Reading a nanobody interface on a HEPN domain

A glutamate on one of the target's helices meets two loops of the starting nanobody, making a hydrogen bond to the backbone of one and a salt bridge to the other. The target is a HEPN domain-containing protein from Hyphomicrobiales. All structures and outcomes here are model predictions, plausible but untested by experiment.

Target sequence: MEWPLRVDSEPLVEPRTLGRDQLLKLAQEHFQHRFPSAQRALISAVSNKSKIADDIEWSKDTAFALHQAVEQAYSSVLLTLKNYGPPSHNLRFLRGLAEELDRRLVEAWPNDQQRFVSWFNTINEAYVKARYSKHYQISEEALSFLVERMQVLHALVKTVCEDHLARLGDETQDKL

Starting nanobody: EVQLVESGGGLVQAGGSLRLSCVASGITSLSVLMAWYRQPPGNERDWVATIITDRTTYADSVKGRFTVSRDNAKNTLYLQMNSLEPEDTATYYCWDSRRNIWGQGTLVTVSS

Co-folded model of the target and the binder:
């Protein structure tokens, strides 16, 4: 997968080879910006979920927030580890890229029951369908499962990113 | 067929130590993320500690007193509990995150 092009008022500039200090700073900035965004989306999902008893339509808002919590978590991995932010809302695509970078991320999504696989696919559809389709439905059981898995995903993503930052920091300190 | 079995609980005086074990069977490896929880009598289950690979995090109430560790060759998760207090009295459970399974628990009673 090629990197998105950066466009400004001049011809695109090839990325410079970064020194270790610059790579660390860039990775830290990506993590500090993107991972909290993923966590805020999860907080929004939990808040939305608490409102479903009053109005079932909050299930759609919950599903959309969960989609964003997954997307931003994988974006955190891709940006932090590789300075790569593909313009995609497809969670299966982003998941595949992130899992190739660190296989620990595979453990966020059990696949030993078909309903678990189906529920991942359901939130993958939420970016469009939860906002625009009257036929989009997601059960409270599915939402509870997905909130739990999201907490696992975010813990794994945090660890993956922090391990990478620590490795970069150790290499930088070795020159002191 | 996957099972987690906690052991090592018992009665101990305040200030004492215990080491809990959680042995997994029916699997070839523990999940990357494993955790300890505890349920005090009459209360809800509380998070105690998490280990991801070899990174550990702890609830504020146990920091500095409890240490989680793992032995992947034995499919075993450990919780070393030092400086035990009566408030640590609870049934302790291990949790395998990938499989979302719990053990049956081991009771720790700390007497004053």
């Amino acid at each position: 997968m090629e990197w998105p092009l950066r466009v400004d008022s001049e011809p695109l500039v090839e990325p410079r080879t970064l020194g270790r200090d610059q790579l660390l700073k860039l990775a830290q900035e990506h993590f500090q910006h993107r991972f909290p965004s993923a966590q805020r989306a999860l907080i929004s999902a939990v808040s939305n979920k608490s409102k479903i008893a009053d109005d079932i339509e909050w299930s759609k808002d919950t599903a959309f927030a969960l989609h964003q919590a997954v997307e931003q978590a994988y974006s955190s991995v891709l940006l932090t580890l590789k300075n790569y932010g593909p313009p995609s809302h497809n969670l299966r695509f982003l998941r595949g890229l992130a899992e190739e970078l660190d296989r620990r991320l595979v453990e966020a999504w059990p696949n030993d029951q078909q309903r678990f696989v189906s529920w991942f696919n359901t939130i993958n559809e939420a970016y469009v369908k939860a906002r625009y389709s009257k036929h989009y439905q997601i059960s409270e059981e599915a939402l509870s499962f997905l909130v739990e898995r999201m907490q696992v995903l975010h813990a794994l993503v945090k660890t993956v990113c922090e391990d990478h930052l620590a490795r970069l920091g150790d290499e930088t300190q070795d020159k002191l | 067929e996957v099972q987690l079995v906690e052991s090592g609980g018992g009665l101990v005086q305040a200030g004492g130590s215990l080491r809990l074990s959680c042995v997994a069977s029916g699997i070839t490896s523990l999940s990357v993320l494993m955790a300890w929880y505890r349920q005090p009598p009459g209360n809800e289950r509380d998070w105690v500690a998490t280990i991801i690979t070899d990174r550990t995090t702890y609830a504020d109430s146990v920091k500095g007193r409890f240490t989680v560790s793992r032995d992947n060759a034995k499919n075993t998760l450990y919780l070393q509990m030092n400086s035990l207090e009566p408030e640590d009295t609870a049934t302790y459970y291990c949790w395998d995150s990938r499989r979302n399974i719990w053990g049956q628990g081991t009771l720790v009673t700390v007497s004053s």

Residues are numbered sequentially along each chain, not by an antibody scheme. The glutamate is target E107, and its partners are V32 in CDR1 and R98 in CDR3. V32 also rests against target R104. In CDR2, I52 lies on target A155 and T159, T53 hydrogen-bonds to target R104, and R55 pairs with target E162 and D163. In CDR3, the backbone of S97 hydrogen-bonds to target R149, and N100 to target E148. Each round alters the reference, meaning the best design so far, and is judged against it.

Round 1 tries I52Y+T53I+N100D, which is expected to be a much weaker binder. The model cannot place it reliably, so only the old contacts guide us. Tyrosine may be too bulky against target A155 and T159, isoleucine cannot repeat threonine's hydrogen bond to target R104, and aspartate would bring negative charge toward target E148. Any of these could contribute.

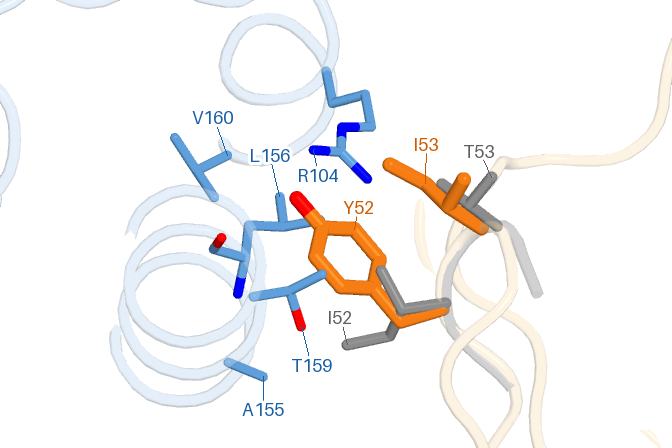
I52Y+T53I overlaid on the reference pose near target R104, A155 and T159, with old side chains gray, new ones orange and target residues blue. Throughout, dashed lines are the polar contacts of just the one model drawn; only those that persist from model to model count as bonds in the text.

Round 2 makes the single replacement R55N, a poorer predicted binder. Neutral asparagine cannot keep arginine's salt bridges to target E162 and D163, and no dependable pose emerges. The starting design seems to rely on that pairing.

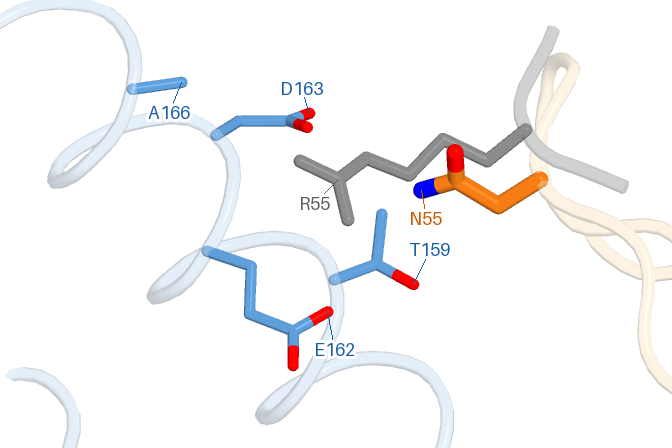
R55N beside target T159, E162 and D163.

In round 3, S31R+I52L+S97G is strongly disfavored by the calculation, and its placement is uncertain. Binder S31 only grazes target E107, so an arginine there might find that acid, but might also be repelled by target R104. Leucine reshapes the contact with target A155 and T159, while glycine could loosen the backbone that bonds to target R149.

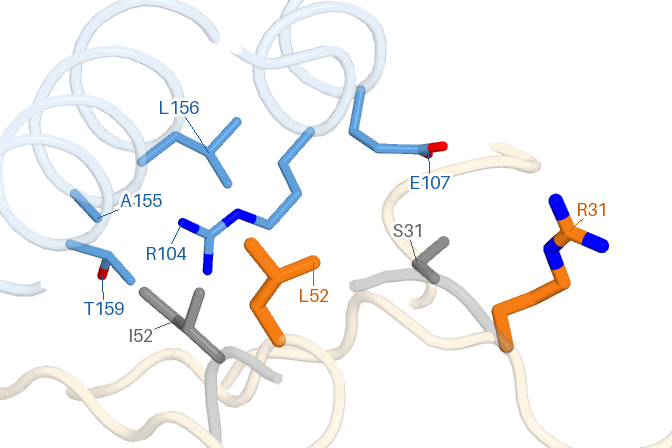
I52L+S31R near target R104, E107, A155 and T159.

Round 4, R55I+S97P, is predicted to destabilize the complex greatly. No convincing pose results. Isoleucine gives up the salt bridges to target E162 and D163, and proline, which is rigid and lacks an amide hydrogen, may disturb the backbone bond to target R149. The starting design remains the reference.

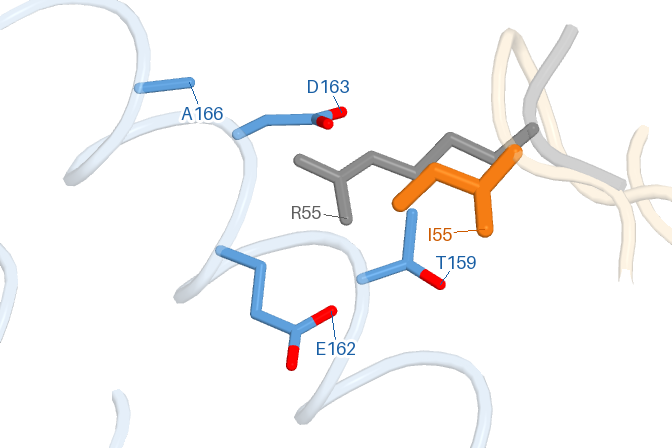
R55I superimposed on the reference pose, by target T159, E162 and D163.

Round 5 brings I52V+T56P, which is expected to be a stronger binder. The smaller valine still sits on target A155 and T159, and P56, like the threonine before it, has no consistent contact. Elsewhere, binder L33 and W95 now pack against target V152. A shorter side chain and a stiffer CDR2 may let the surfaces settle together, though neither replacement is tested alone. Both enter the reference.

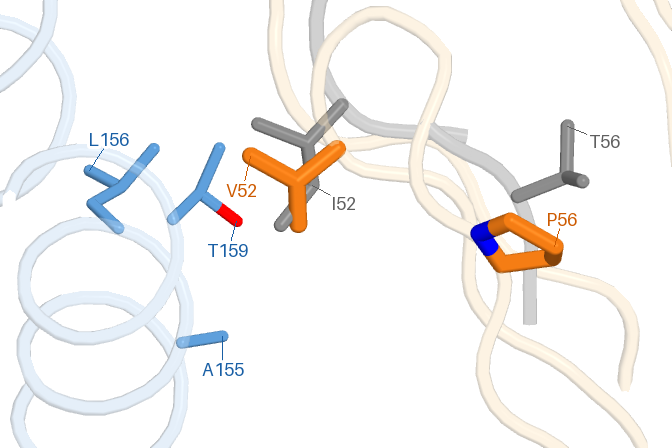
I52V+T56P with target A155, L156 and T159.

With S31L+S97D, round 6 is far inferior by the score and yields no trustworthy pose. Binder S97 now lies against target V152 as well as bonding to target R149. Aspartate might seem a good match for that arginine, but burying a charge against valine is probably costly. Leucine, for its part, offers nothing polar to target E107.

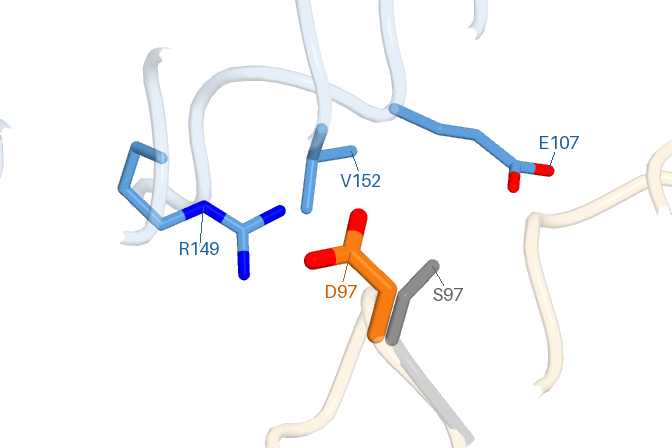
S97D laid onto the reference pose, among target E107, R149 and V152.

Round 7 tests R55N on the updated reference, and the calculation disfavors it. Arginine packs against target T159 and E162 and forms salt bridges with E162 and D163, whereas asparagine only brushes T159 and E162. It apparently falls short of them in this pose.

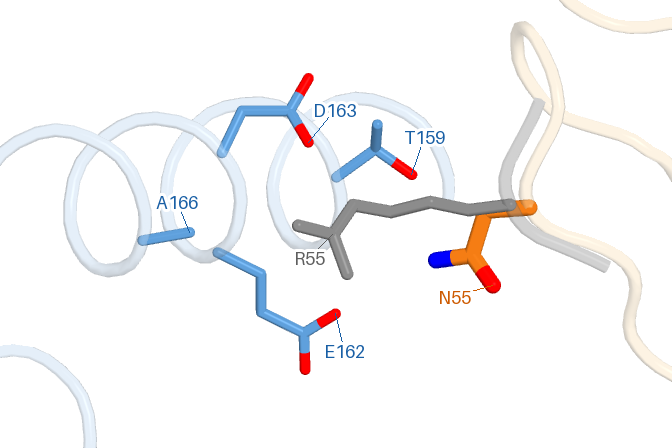
R55N and the target helix bearing T159, E162 and D163.

Round 8 combines L33M+S97Y+R98G and gives a much poorer predicted binder, with no settled position on the target. Binder L33 and S97 both touch target V152, where a longer methionine or a tyrosine ring may not fit. Glycine also removes the side chain that lies along target E107.

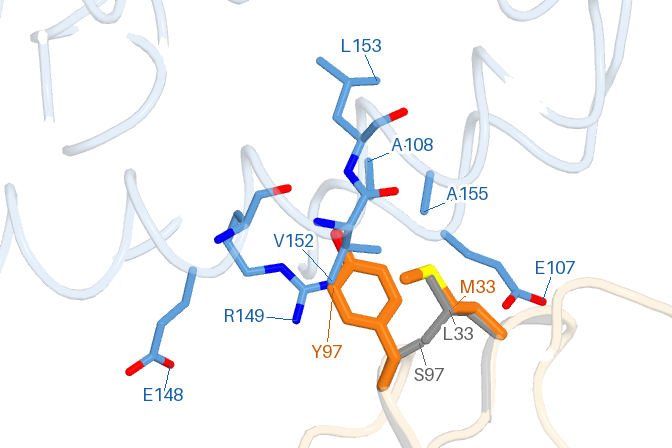
S97Y+L33M overlaid on the reference pose near target E107, R149 and V152.

In round 9, V32I+R55E+T57S is predicted to be strongly destabilizing, and the model finds no reliable arrangement. Charge is the likeliest cause, since glutamate at 55 would face target E162 and D163. Isoleucine could also crowd the space that V32 fills among target R104, E107 and L156. Binder T57 has only a glancing contact with target K158 to lose.

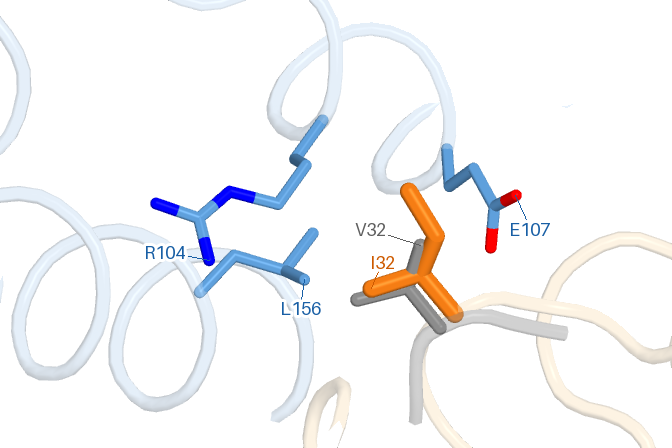
V32I amid target R104, E107 and L156.

Round 10, R55K+S97D+R98I, is expected to bind far more weakly. Its pose is unresolved. Lysine keeps the positive charge facing target E162 and D163, but aspartate again lands by target V152, and isoleucine removes a positive charge beside target E107. With these companions, the result says little about lysine itself.

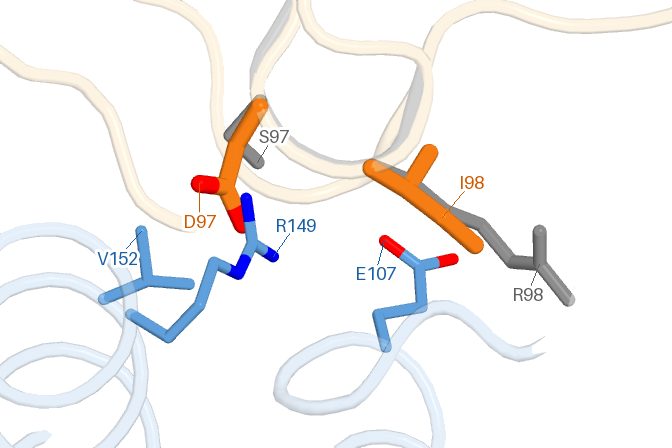
R98I+S97D placed on the reference pose, with target E107, R149 and V152.

Round 11 makes the replacement N100M, which is predicted to stabilize the complex greatly. Binder N100 has no lasting contact in this reference, its early hydrogen bond to target E148 having gone. Methionine reaches target F116, F145 and R149. Its flexible, nonpolar chain suits aromatic rings, and burying that surface probably explains the gain. Because it is made alone, this replacement can take the credit, and it joins the reference.

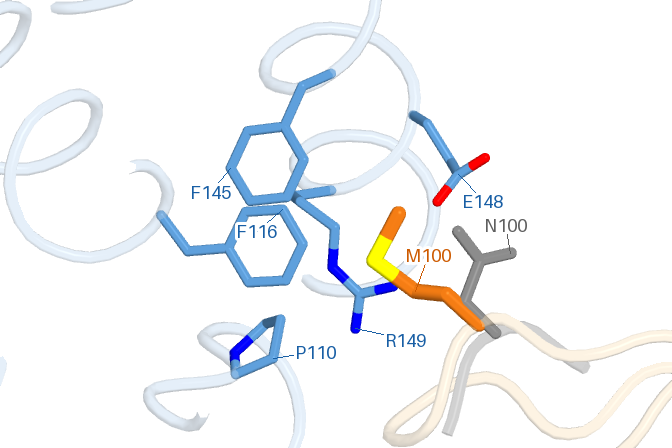
N100M with target P110, F116, F145 and R149.

R55T+W95N, in round 12, is heavily disfavored by the calculation. Threonine keeps contact with target T159 but loses the packing on E162 and the salt bridge to D163. In CDR3, W95 covers target E148 and V152, while asparagine makes no steady contact, and binder M100 slips off target R149. Losses in both loops may add up.

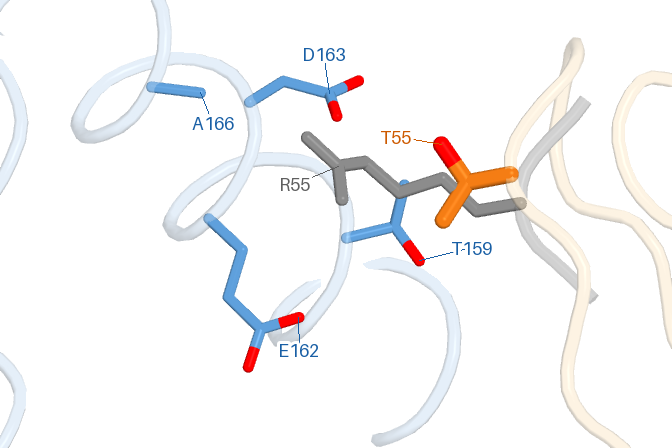
R55T next to target T159, E162 and D163.

Round 13 returns to R55N, and the score is essentially unchanged. Asparagine stays against target T159 and trades the salt bridge to D163 for a hydrogen bond. Perhaps the charge matters less once M100 anchors CDR3, a reminder that a replacement's effect depends on its background. The reference keeps R55.

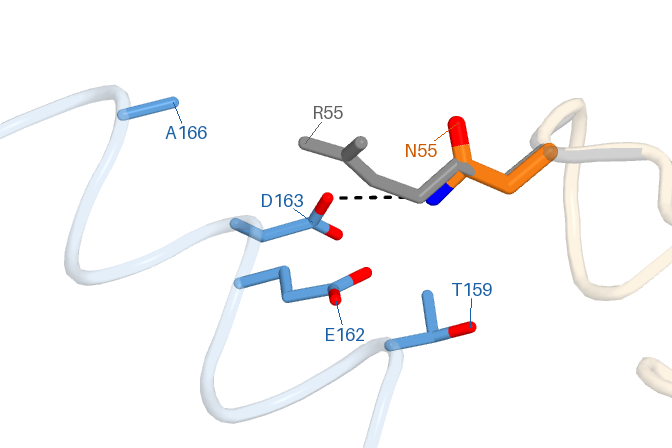
R55N shown against target T159, E162 and D163.

Round 14 tries D54T+R55N+W95V, which is superior by the score. The nanobody shifts on the target, and N55 hydrogen-bonds to target K158, T159 and E162, its amide being able to both donate and accept. Position 54 has no steady contact before or after, and V95 gives up tryptophan's hold on target E148 and V152. Binder V32 leaves target R104 and E107, but L33 meets E107, and framework Y37 and W47 settle on target E148 and Q151. Removing the large ring may permit this new seating, although the replacements cannot be credited separately. All three are carried forward.

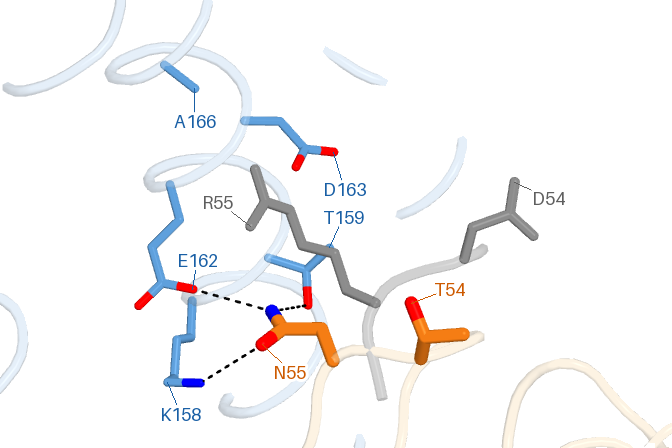
R55N+D54T near target K158, T159, E162 and D163.

In round 15, V52F+N55D is a far poorer predicted binder. Valine nestles against target A155, L156 and T159, whereas phenylalanine leaves A155 and reaches R104. Aspartate keeps a hydrogen bond to target T159 and gains a salt bridge to K158, but sits close to the like-charged E162. Binder T57 also loses its hydrogen bond to K158. The new salt bridge evidently does not offset the other changes.

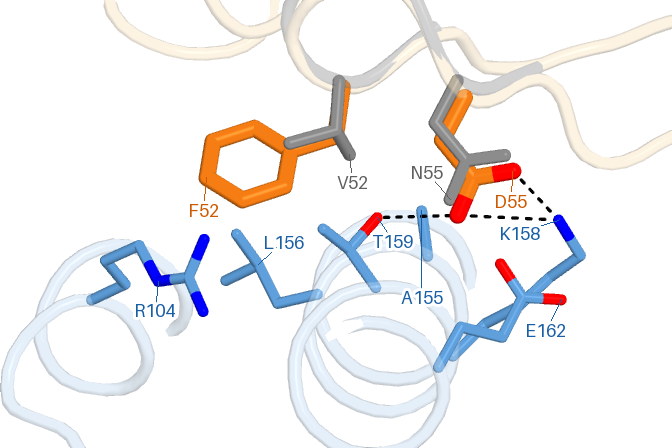
V52F+N55D with target R104, A155, L156, K158, T159 and E162.

Round 16, V52M+P56E, is expected to be a much weaker binder, and cannot be positioned with confidence. Methionine may overfill valine's place on target A155, L156 and T159. The backbone of P56 now hydrogen-bonds to target K158, and although glutamate could attract that lysine, losing proline's rigidity may unsettle the loop.

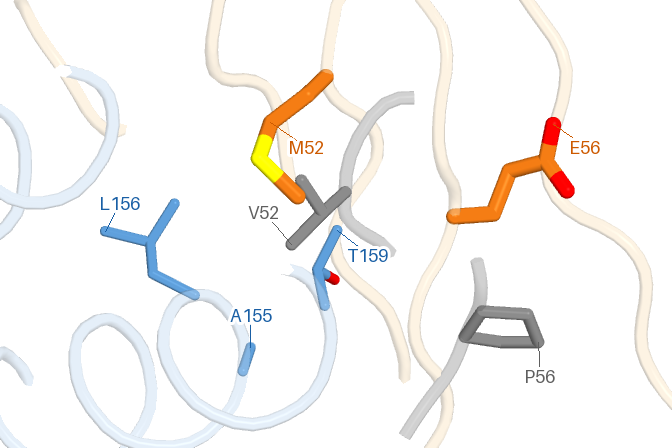
V52M+P56E beside target A155, L156 and T159.

The best design overall is that of round 14, carrying I52V+D54T+R55N+T56P+W95V+N100M. It is a far better predicted binder than the start, and its interface is modelled with confidence.

Final nanobody: EVQLVESGGGLVQAGGSLRLSCVASGITSLSVLMAWYRQPPGNERDWVATIVTTNPTYADSVKGRFTVSRDNAKNTLYLQMNSLEPEDTATYYCVDSRRMIWGQGTLVTVSS

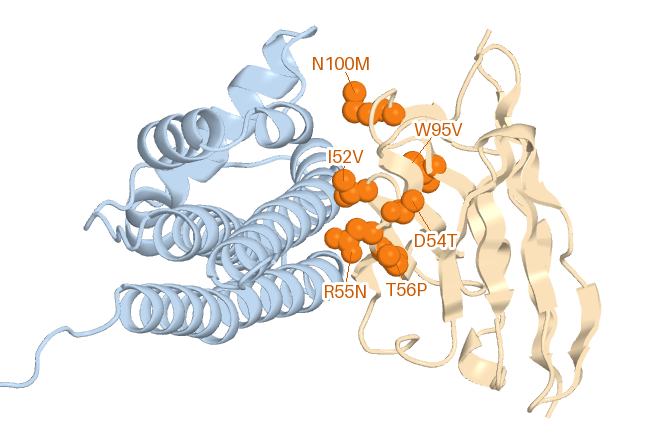
The whole final complex, with the target pale blue, the binder pale orange and side chains that differ from the start as orange spheres.

The predictions favor a flexible, nonpolar side chain at binder position 100, the clearest single gain, with methionine ending up on target P110 and F116. They favor compact residues along the target helix: V52 on A155, L156 and T159, with T50 also on A155. At 55, arginine suits the early pose and neutral asparagine the final one, where it bonds to target K158, T159 and E162, while the P56 backbone and T57 also hold K158.

Around these, the favored design keeps L33 on target E107 and L156, R98 paired with target E107, and a small serine at 97 whose backbone bonds to target R149. The framework contributes Y37 on target E148, W47 on target Q151, and E44, which pairs with target K49 despite lying near target E140. The calculations argue against larger residues at 52, acids at 55, and replacing S97, though each of these warnings rests on combined replacements.